# Editing a minibinder against an Actinopolymorpha anti-anti-sigma factor

The target is an anti-anti-sigma regulatory factor from Actinopolymorpha, or possibly one domain of it.

Target sequence: MGDVEVVDHGDREILVHLRGRIDEALRPRLDAAVEQIAMLDDIDGRDRVVVDVREVTTLEYAGLCFLSALVRQGQLRGHDVALAMVSEQARRALEAAHWPHGPILSGSM

Starting minibinder: SPNTEEERKLGEAKQLVFKDVLKELYEKLKDEISEEEWKEKKKKIFFAIFGASSVEELVEAVKELGAEVPEEIVEKYLN

A model of the two together, with the target as the first chain:
Amino acid sequence: MGDVEVVDHGDREILVHLRGRIDEALRPRLDAAVEQIAMLDDIDGRDRVVVDVREVTTLEYAGLCFLSALVRQGQLRGHDVALAMVSEQARRALEAAHWPHGPILSGSM
Amino acid sequence: SPNTEEERKLGEAKQLVFKDVLKELYEKLKDEISEEEWKEKKKKIFFAIFGASSVEELVEAVKELGAEVPEEIVEKYLN
Repeated sequence: MGDVEVVDHGDREILVHLRGRIDEALRPRLDAAVEQIAMLDDIDGRDRVVVDVREVTTLEYAGLCFLSALVRQGQLRGHDVALAMVSEQARRALEAAHWPHGPILSGSM
Repeated sequence: SPNTEEERKLGEAKQLVFKDVLKELYEKLKDEISEEEWKEKKKKIFFAIFGASSVEELVEAVKELGAEVPEEIVEKYLN
């Protein structure tokens, strides 16, 4: 059971929380989150999207597609995408997929 | 914690509804509206949906936009 939450406090960064099992069942909400971020950036340009993966238990292909979509969107729009609070499980999934994108931030957000 | 289970459920409903409402309204308006007008309409749809404070407000906001929240979403989240 997975979750995706987009948090906007009106500053230069948008925070995205991923929780639980990030799989195909979550795909419609992941797609909606990409659109949410695009709309927020259209309203007022952003410097960075920070994806907090602290509570991710499993990061499957749908989750990797989501992260890749955010990175492509950021490249087109001129903002960074960074991962924060990477769990050991999420790190293993990223390494297995040969994740080539963005810095991994450590510490609390 | 600022996020309650009710807030998370509302967020889930908003995300599911947003894609459906965008599709429904685009299909209804595509022959009557320019690309520029559609971009502005999408912003209004976005604010109406993500600005709702409850599932009841979400349902009302979508109706005012000329669309309908799918019955399965209403049943899942309104009770």

Nothing was tested in the lab: all structures and all effects on binding are a model's predictions.

## Polar residues on and near the binder's first two helices

Gln15, in binder helix 1, hydrogen-bonds to the target's Arg29, Gln36 and Val4 backbone, and rests against Arg29 and Ala32. What does Q15D do?

Prediction: Computed binding goes down sharply, and the mutant has no reliable pose. Aspartate is shorter and its side chain cannot donate hydrogen bonds, so it probably cannot maintain this network.

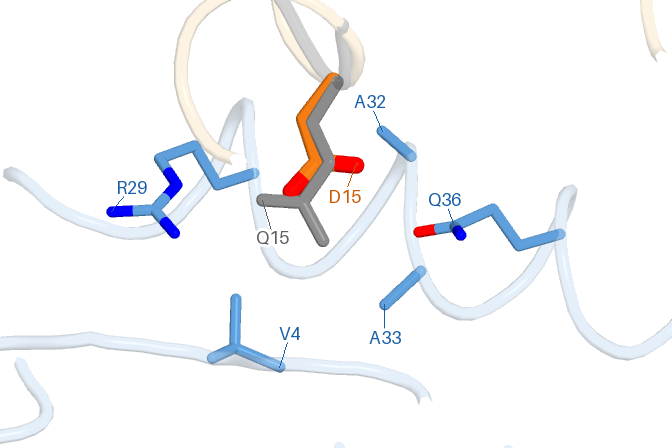
Q15D laid onto the earlier pose near target Val4, Arg29 and Gln36, with the old side chain gray, the new one orange and target residues blue. Throughout, dashed lines are the polar contacts of just the one model drawn; only those that persist from model to model count as bonds in the text.

In binder helix 2, Lys43 lies against the target's Met39. How does K43R fare?

Prediction: The predicted effect is strongly negative, with no dependable placement on the target. The charge is conserved, so arginine's broader tip may be the difficulty.

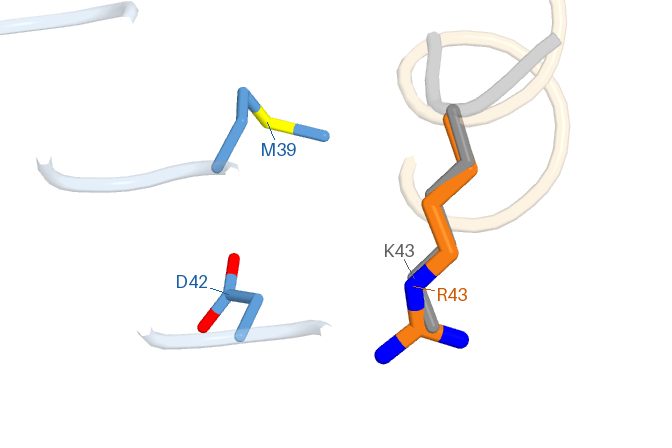
K43R beside target Met39 and Asp42.

R8F+Q15S+K19L changes three helix 1 residues. Besides the Gln15 network, it involves Arg8, which touches the target's like-charged Arg19, and Lys19, which forms a salt bridge with target Asp31 and contacts Ala32. What happens?

Prediction: The modelled interaction gets much weaker, and the pose is uncertain. Serine is probably too short to replace Gln15, though the three edits cannot be separated.

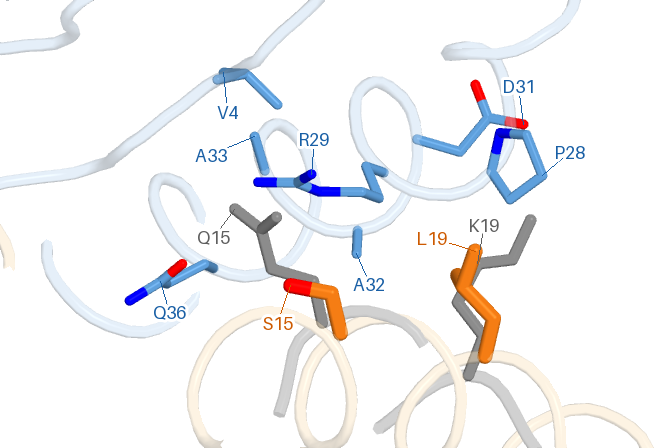
Q15S and K19L near target Arg29, Asp31, Ala32 and Gln36.

The binder's loop residue Asn3 grazes target Glu5, its Arg8 meets target Arg19, and its Leu16 leans on target Arg29. What follows from N3K+R8E+L16F?

Prediction: Predicted binding is greatly reduced, leaving no trustworthy pose. Lys3 and Glu8 look complementary to the target's charges, but that does not suffice in this combination, and the responsible edit is unknown.

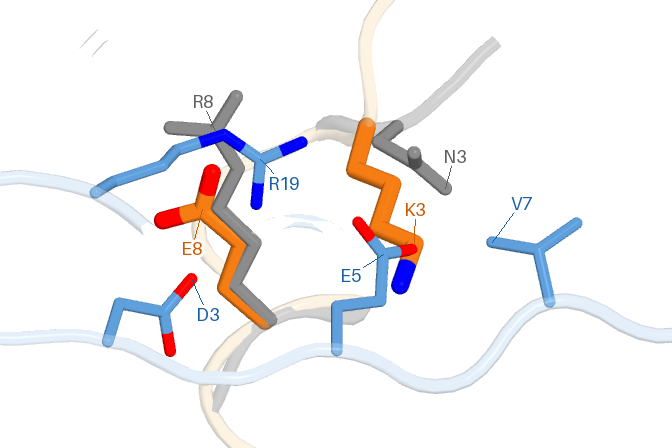
N3K and R8E laid onto the earlier pose near target Asp3, Glu5 and Arg19.

Binder Glu12 lies against target Arg29 and forms a salt bridge with it. What if it becomes aromatic along with Asn3 and the hydrogen-bonding Gln15, in N3W+E12Y+Q15Y?

Prediction: Computed binding goes far down, and the complex is not modelled with confidence. Large rings may crowd this polar patch, and Gln15 is again missing, but no edit is isolated.

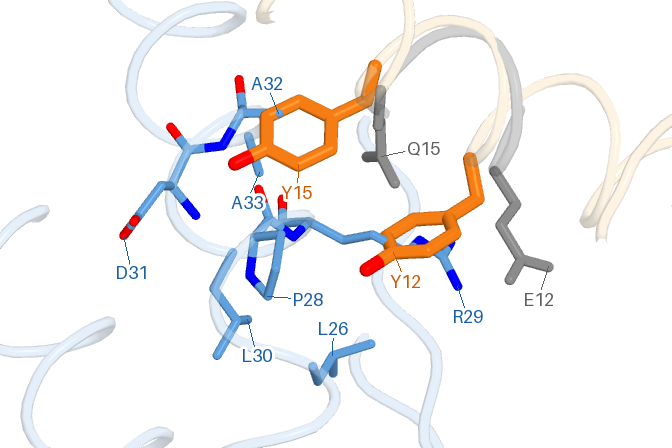
Q15Y and E12Y laid onto the earlier pose near target Pro28, Arg29 and Ala32.

## The aromatic residues of helix 2

The binder's Phe47 covers target Ile43. What is the effect of F47Q?

Prediction: The predicted effect is negative, and the binder's placement becomes doubtful. Glutamine may offer the isoleucine too little nonpolar surface.

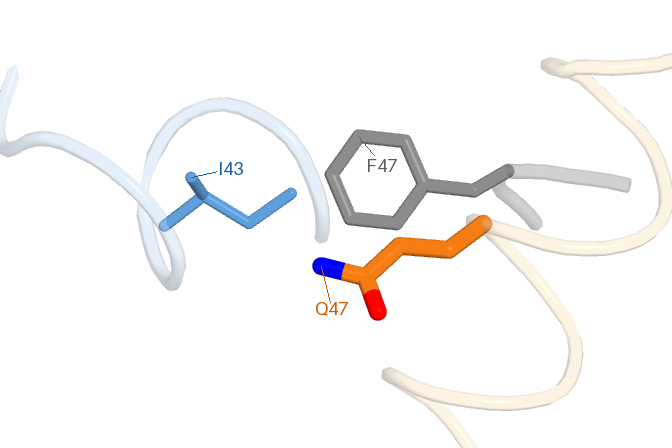
F47Q beside target Ile43.

One helical turn along, binder Phe50 rests on target Gln36. What does F50V bring?

Prediction: The modelled interaction gets far weaker, without a convincing pose. Valine is hydrophobic too, but probably lacks the reach and flat face to cover the glutamine.

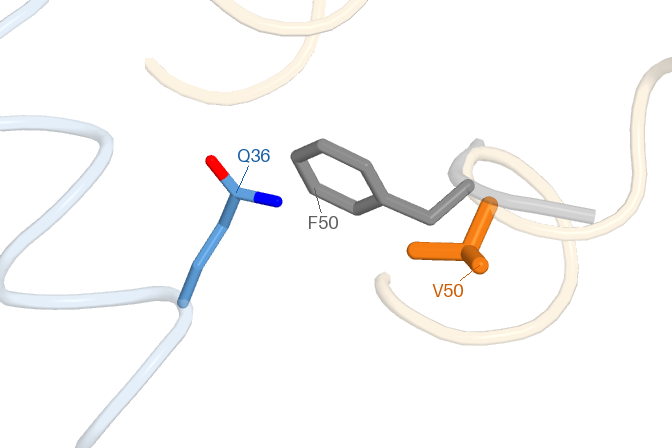
F50V laid onto the earlier pose beside target Gln36.

## Along helix 1

Binder Arg8 touches target Arg19 despite their shared positive charge. What happens with R8A alone?

Prediction: Predicted binding is reduced, and no pose is secure. The long side chain's packing, or its attraction to the target's nearby acidic strand, may outweigh the repulsion.

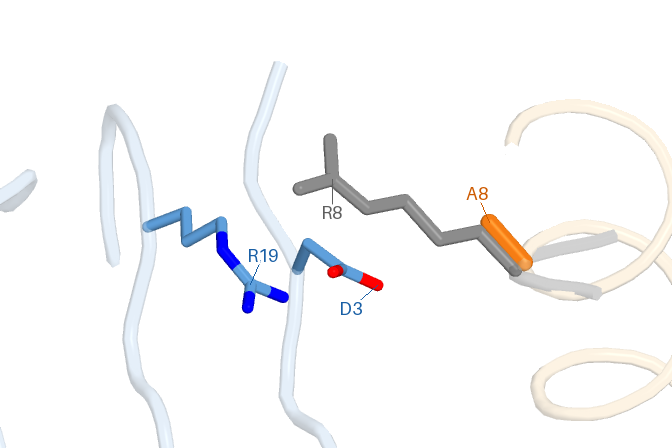
R8A laid onto the earlier pose near target Asp3 and Arg19.

Binder Lys19 pairs with target Asp31 and touches Ala32. How does the single edit K19I turn out?

Prediction: Computed binding goes up substantially, and this mutant becomes the working design. Ile19 packs against both target residues, while binder Phe18 gains contact with target Gln36. An exposed salt bridge competes with water and often contributes little, so a compact nonpolar group over the small alanine is probably worth more. The earlier leucine here came with two other edits and does not contradict this.

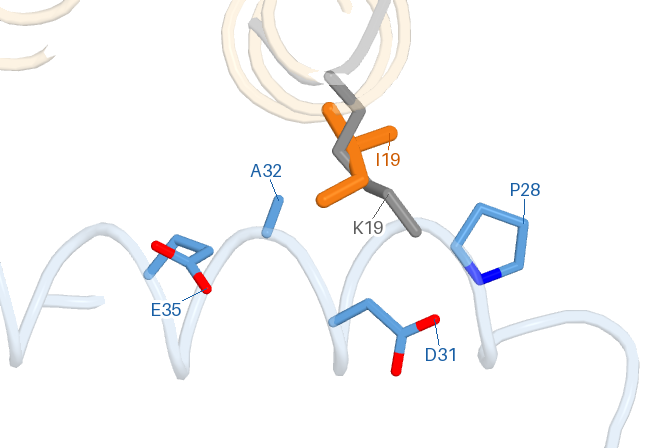
K19I near target Pro28, Asp31, Ala32 and Glu35.

In the working design, Glu12 pairs with target Arg29, Ile19 contacts target Asp31 and Ala32, and Phe47 covers target Ile43. What does E12R+I19V+F47K do?

Prediction: Predicted binding is improved, so all three edits enter the working design. Arg12 forms a salt bridge with target Asp3 while still lying against the now like-charged Arg29. Val19 keeps only the Ala32 contact. Lys47 still meets Ile43, perhaps through a hydrocarbon stem longer than glutamine's.

Elsewhere, binder Arg8 pairs with target Glu5, Leu16 reaches target Pro28, Phe18 trades target Gln36 for Met39, and Gln15 stops packing against target Arg29. The two salt bridges to the acidic strand are a plausible source of the gain, but no single edit can be credited.

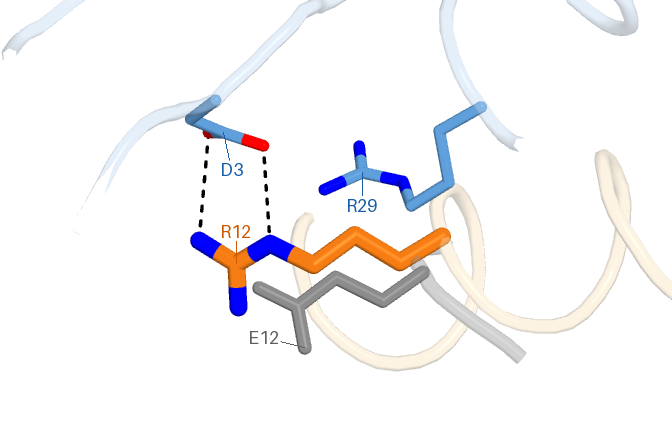
E12R near target Asp3 and Arg29.

## Around the target's Met39 and the neighbouring helix face

Binder Lys43 now touches target Met39, Asp42 and Ile43. What does K43R do in this setting?

Prediction: The predicted effect is strongly negative, as it was in the starting design, and the pose is unreliable. Lysine's slender chain probably fits among these three residues better than a guanidinium group does.

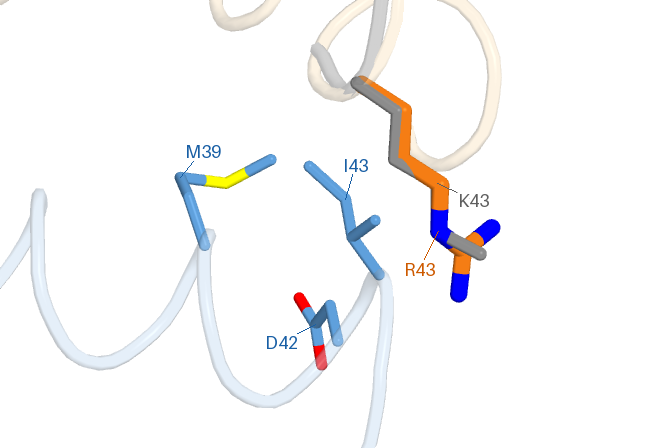
K43R laid onto the earlier pose near target Met39, Asp42 and Ile43.

Phe46, in binder helix 2, nestles among target Gln36, Met39, Leu40 and Ile43. F46Y adds one hydroxyl group; with what result?

Prediction: The modelled interaction gets much weaker. Tyr46 touches the same four residues, although the distant salt bridge between binder Arg8 and target Glu5 disappears. The local contacts do not explain the drop; the hydroxyl may be costly to bury in a largely nonpolar site.

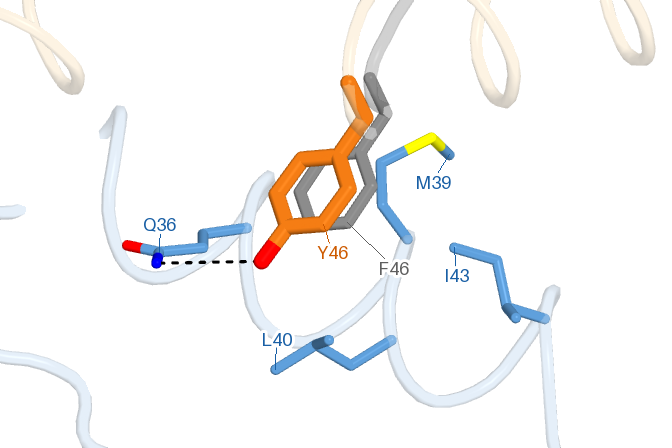
F46Y among target Gln36, Met39, Leu40 and Ile43.

The binder's Ser1 has no stable target contact, its Val19 sits on target Ala32, and its Lys43 meets target Met39, Asp42 and Ile43. What comes of S1T+V19I+K43R?

Prediction: Computed binding goes down steeply, and no clear pose emerges. Arg43 is the likeliest cause, since it has a similar effect alone.

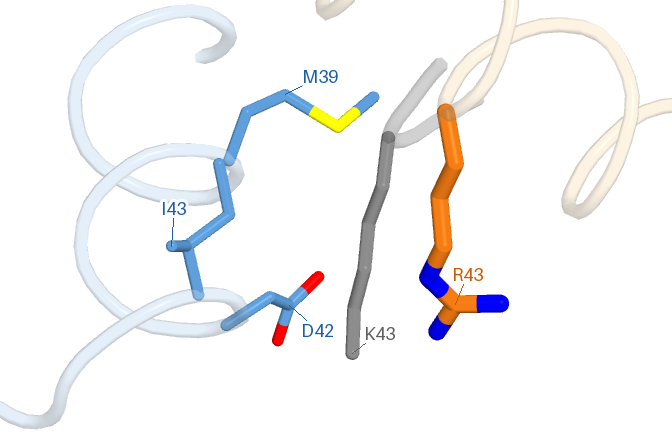
K43R, from S1T+V19I+K43R, near target Met39, Asp42 and Ile43.

Leu22, in binder helix 1, lies against target Glu35. How does L22F fare?

Prediction: Predicted binding is heavily reduced, with the binder's position left uncertain. The larger, rigid ring may not fit beside the glutamate, or may disturb the binder's own packing.

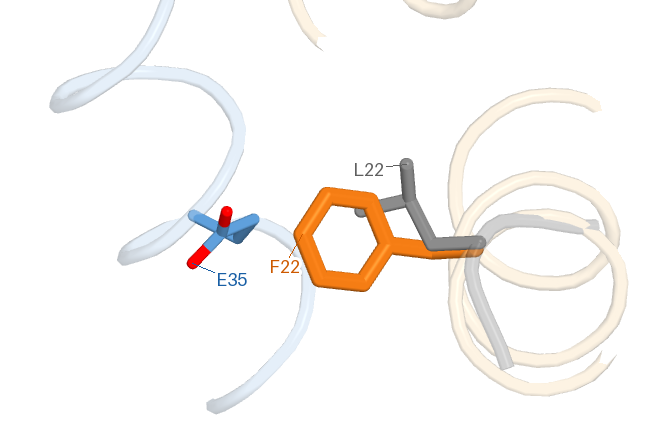
L22F laid onto the earlier pose beside target Glu35.

Neither Asp20 in binder helix 1 nor Ile73 in helix 4 contacts the target consistently, whereas Lys43 lies against target Met39, Asp42 and Ile43. What does D20E+K43R+I73K do?

Prediction: The predicted effect is negative. Arg43 only brushes those three residues, and Glu20 and Lys73 find no lasting partner. Binder Asn3 gains a backbone hydrogen bond with target Glu5, but Arg12 loses its salt bridge to target Asp3. That loss and the looser packing at position 43 may account for the decline.

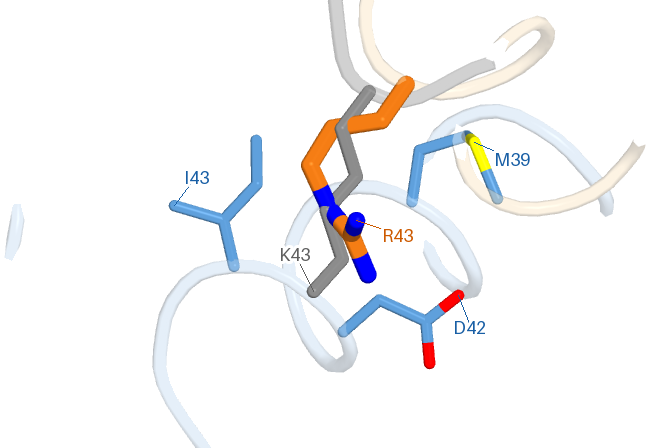
K43R, from D20E+K43R+I73K, near target Met39, Asp42 and Ile43.

V19I+K41L+K43R alters the binder's contact with target Ala32, a helix 2 lysine with no regular target partner, and the lysine beside target Met39, Asp42 and Ile43. What is the net result?

Prediction: The modelled interaction gets weaker. Ile19 spreads over target Pro28, Asp31 and Ala32, binder Gln15 regains its packing on Arg29, and Leu41 makes no persistent contact. Arg43 forms a salt bridge with target Asp42 but gives up lysine's packing. Binder Arg12, Leu16 and Phe18 also lose target Asp3, Pro28 and Met39, respectively. The new contacts apparently do not repay these losses.

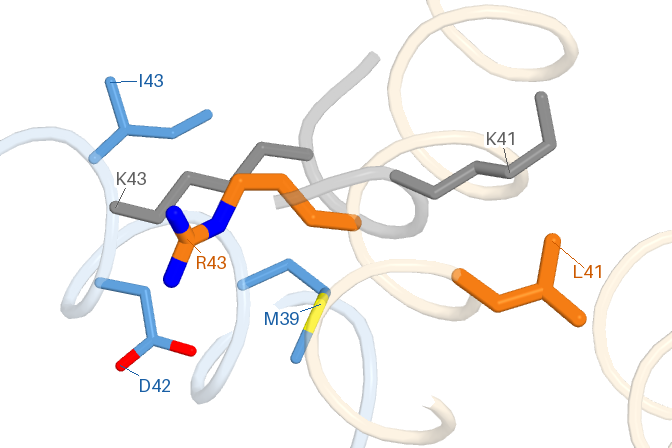
K43R and K41L near target Met39, Asp42 and Ile43.

Binder Arg12 engages target Asp3 and Arg29, while Lys43 and Lys47 both touch target Ile43. What happens when R12W+K43F+K47W makes all three aromatic?

Prediction: Computed binding goes down a long way, with no credible pose. Removing three positive charges from a binder facing an acidic target may matter, as may the added bulk; the edits cannot be judged individually.

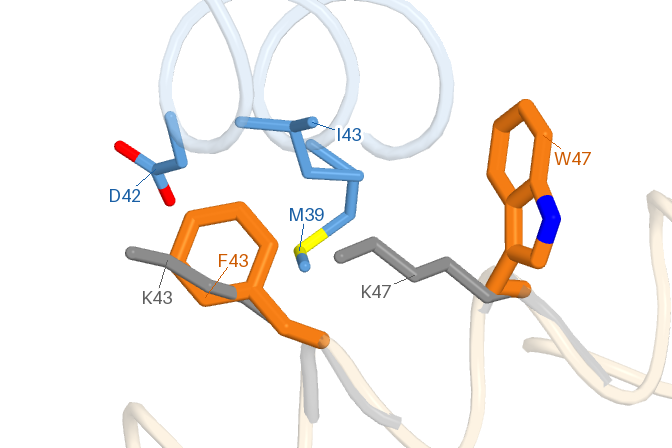
K43F and K47W laid onto the earlier pose near target Met39, Asp42 and Ile43.

F46L puts an aliphatic side chain in place of the binder ring that contacts target Gln36, Met39, Leu40 and Ile43. What is the effect?

Prediction: Predicted binding is much reduced, and the pose is no longer dependable. Leucine probably underfills the site. Together with the tyrosine mutant, this suggests a need for both a ring's size and a wholly nonpolar surface.

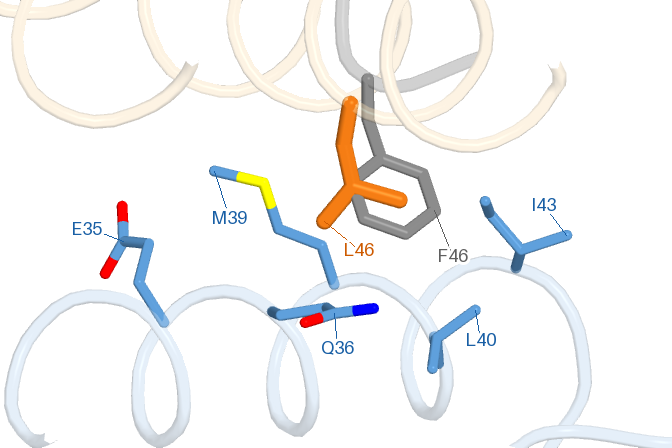
F46L near target Gln36, Met39, Leu40 and Ile43.

## What this target wants from a binder

The best design overall comes from K19I followed by E12R+I19V+F47K, so it differs from the start by E12R+K19V+F47K. Its predicted binding is greatly improved, and its interface is modelled with confidence.

Final minibinder: SPNTEEERKLGRAKQLVFVDVLKELYEKLKDEISEEEWKEKKKKIFKAIFGASSVEELVEAVKELGAEVPEEIVEKYLN

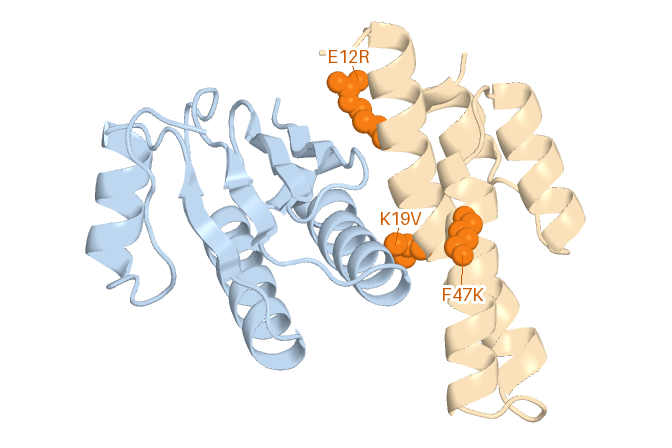
The whole final complex, with the target pale blue, the binder pale orange and the side chains that differ from the start as orange spheres.

On binder helix 1, the predictions favor arginines at positions 8 and 12, facing target Glu5 and Asp3, although Arg12 is never tested alone. They favor glutamine at 15, hydrogen-bonding to target Arg29 and Gln36, and a compact, branched nonpolar residue at 19, over target Ala32. Isoleucine there gives the only gain traced to one edit. Leu16, Phe18 and Leu22 complete this face, against target Pro28, Arg29, Glu35 and Met39.

On helix 2, they favor phenylalanine at 46, among target Gln36, Met39, Leu40 and Ile43, and at 50, over Gln36. Lysine suits position 43, and is tolerated at 47 in combination. Binder Lys42, never edited, pairs with target Glu35 and touches Met39.

The predictions argue against replacing Gln15 or Phe46, shrinking Arg8 or Phe50, enlarging Leu22, placing glutamine at 47, and introducing several aromatic residues at once. They also consistently disfavor arginine at 43: even a substitution that keeps the charge can be costly where shape appears to matter.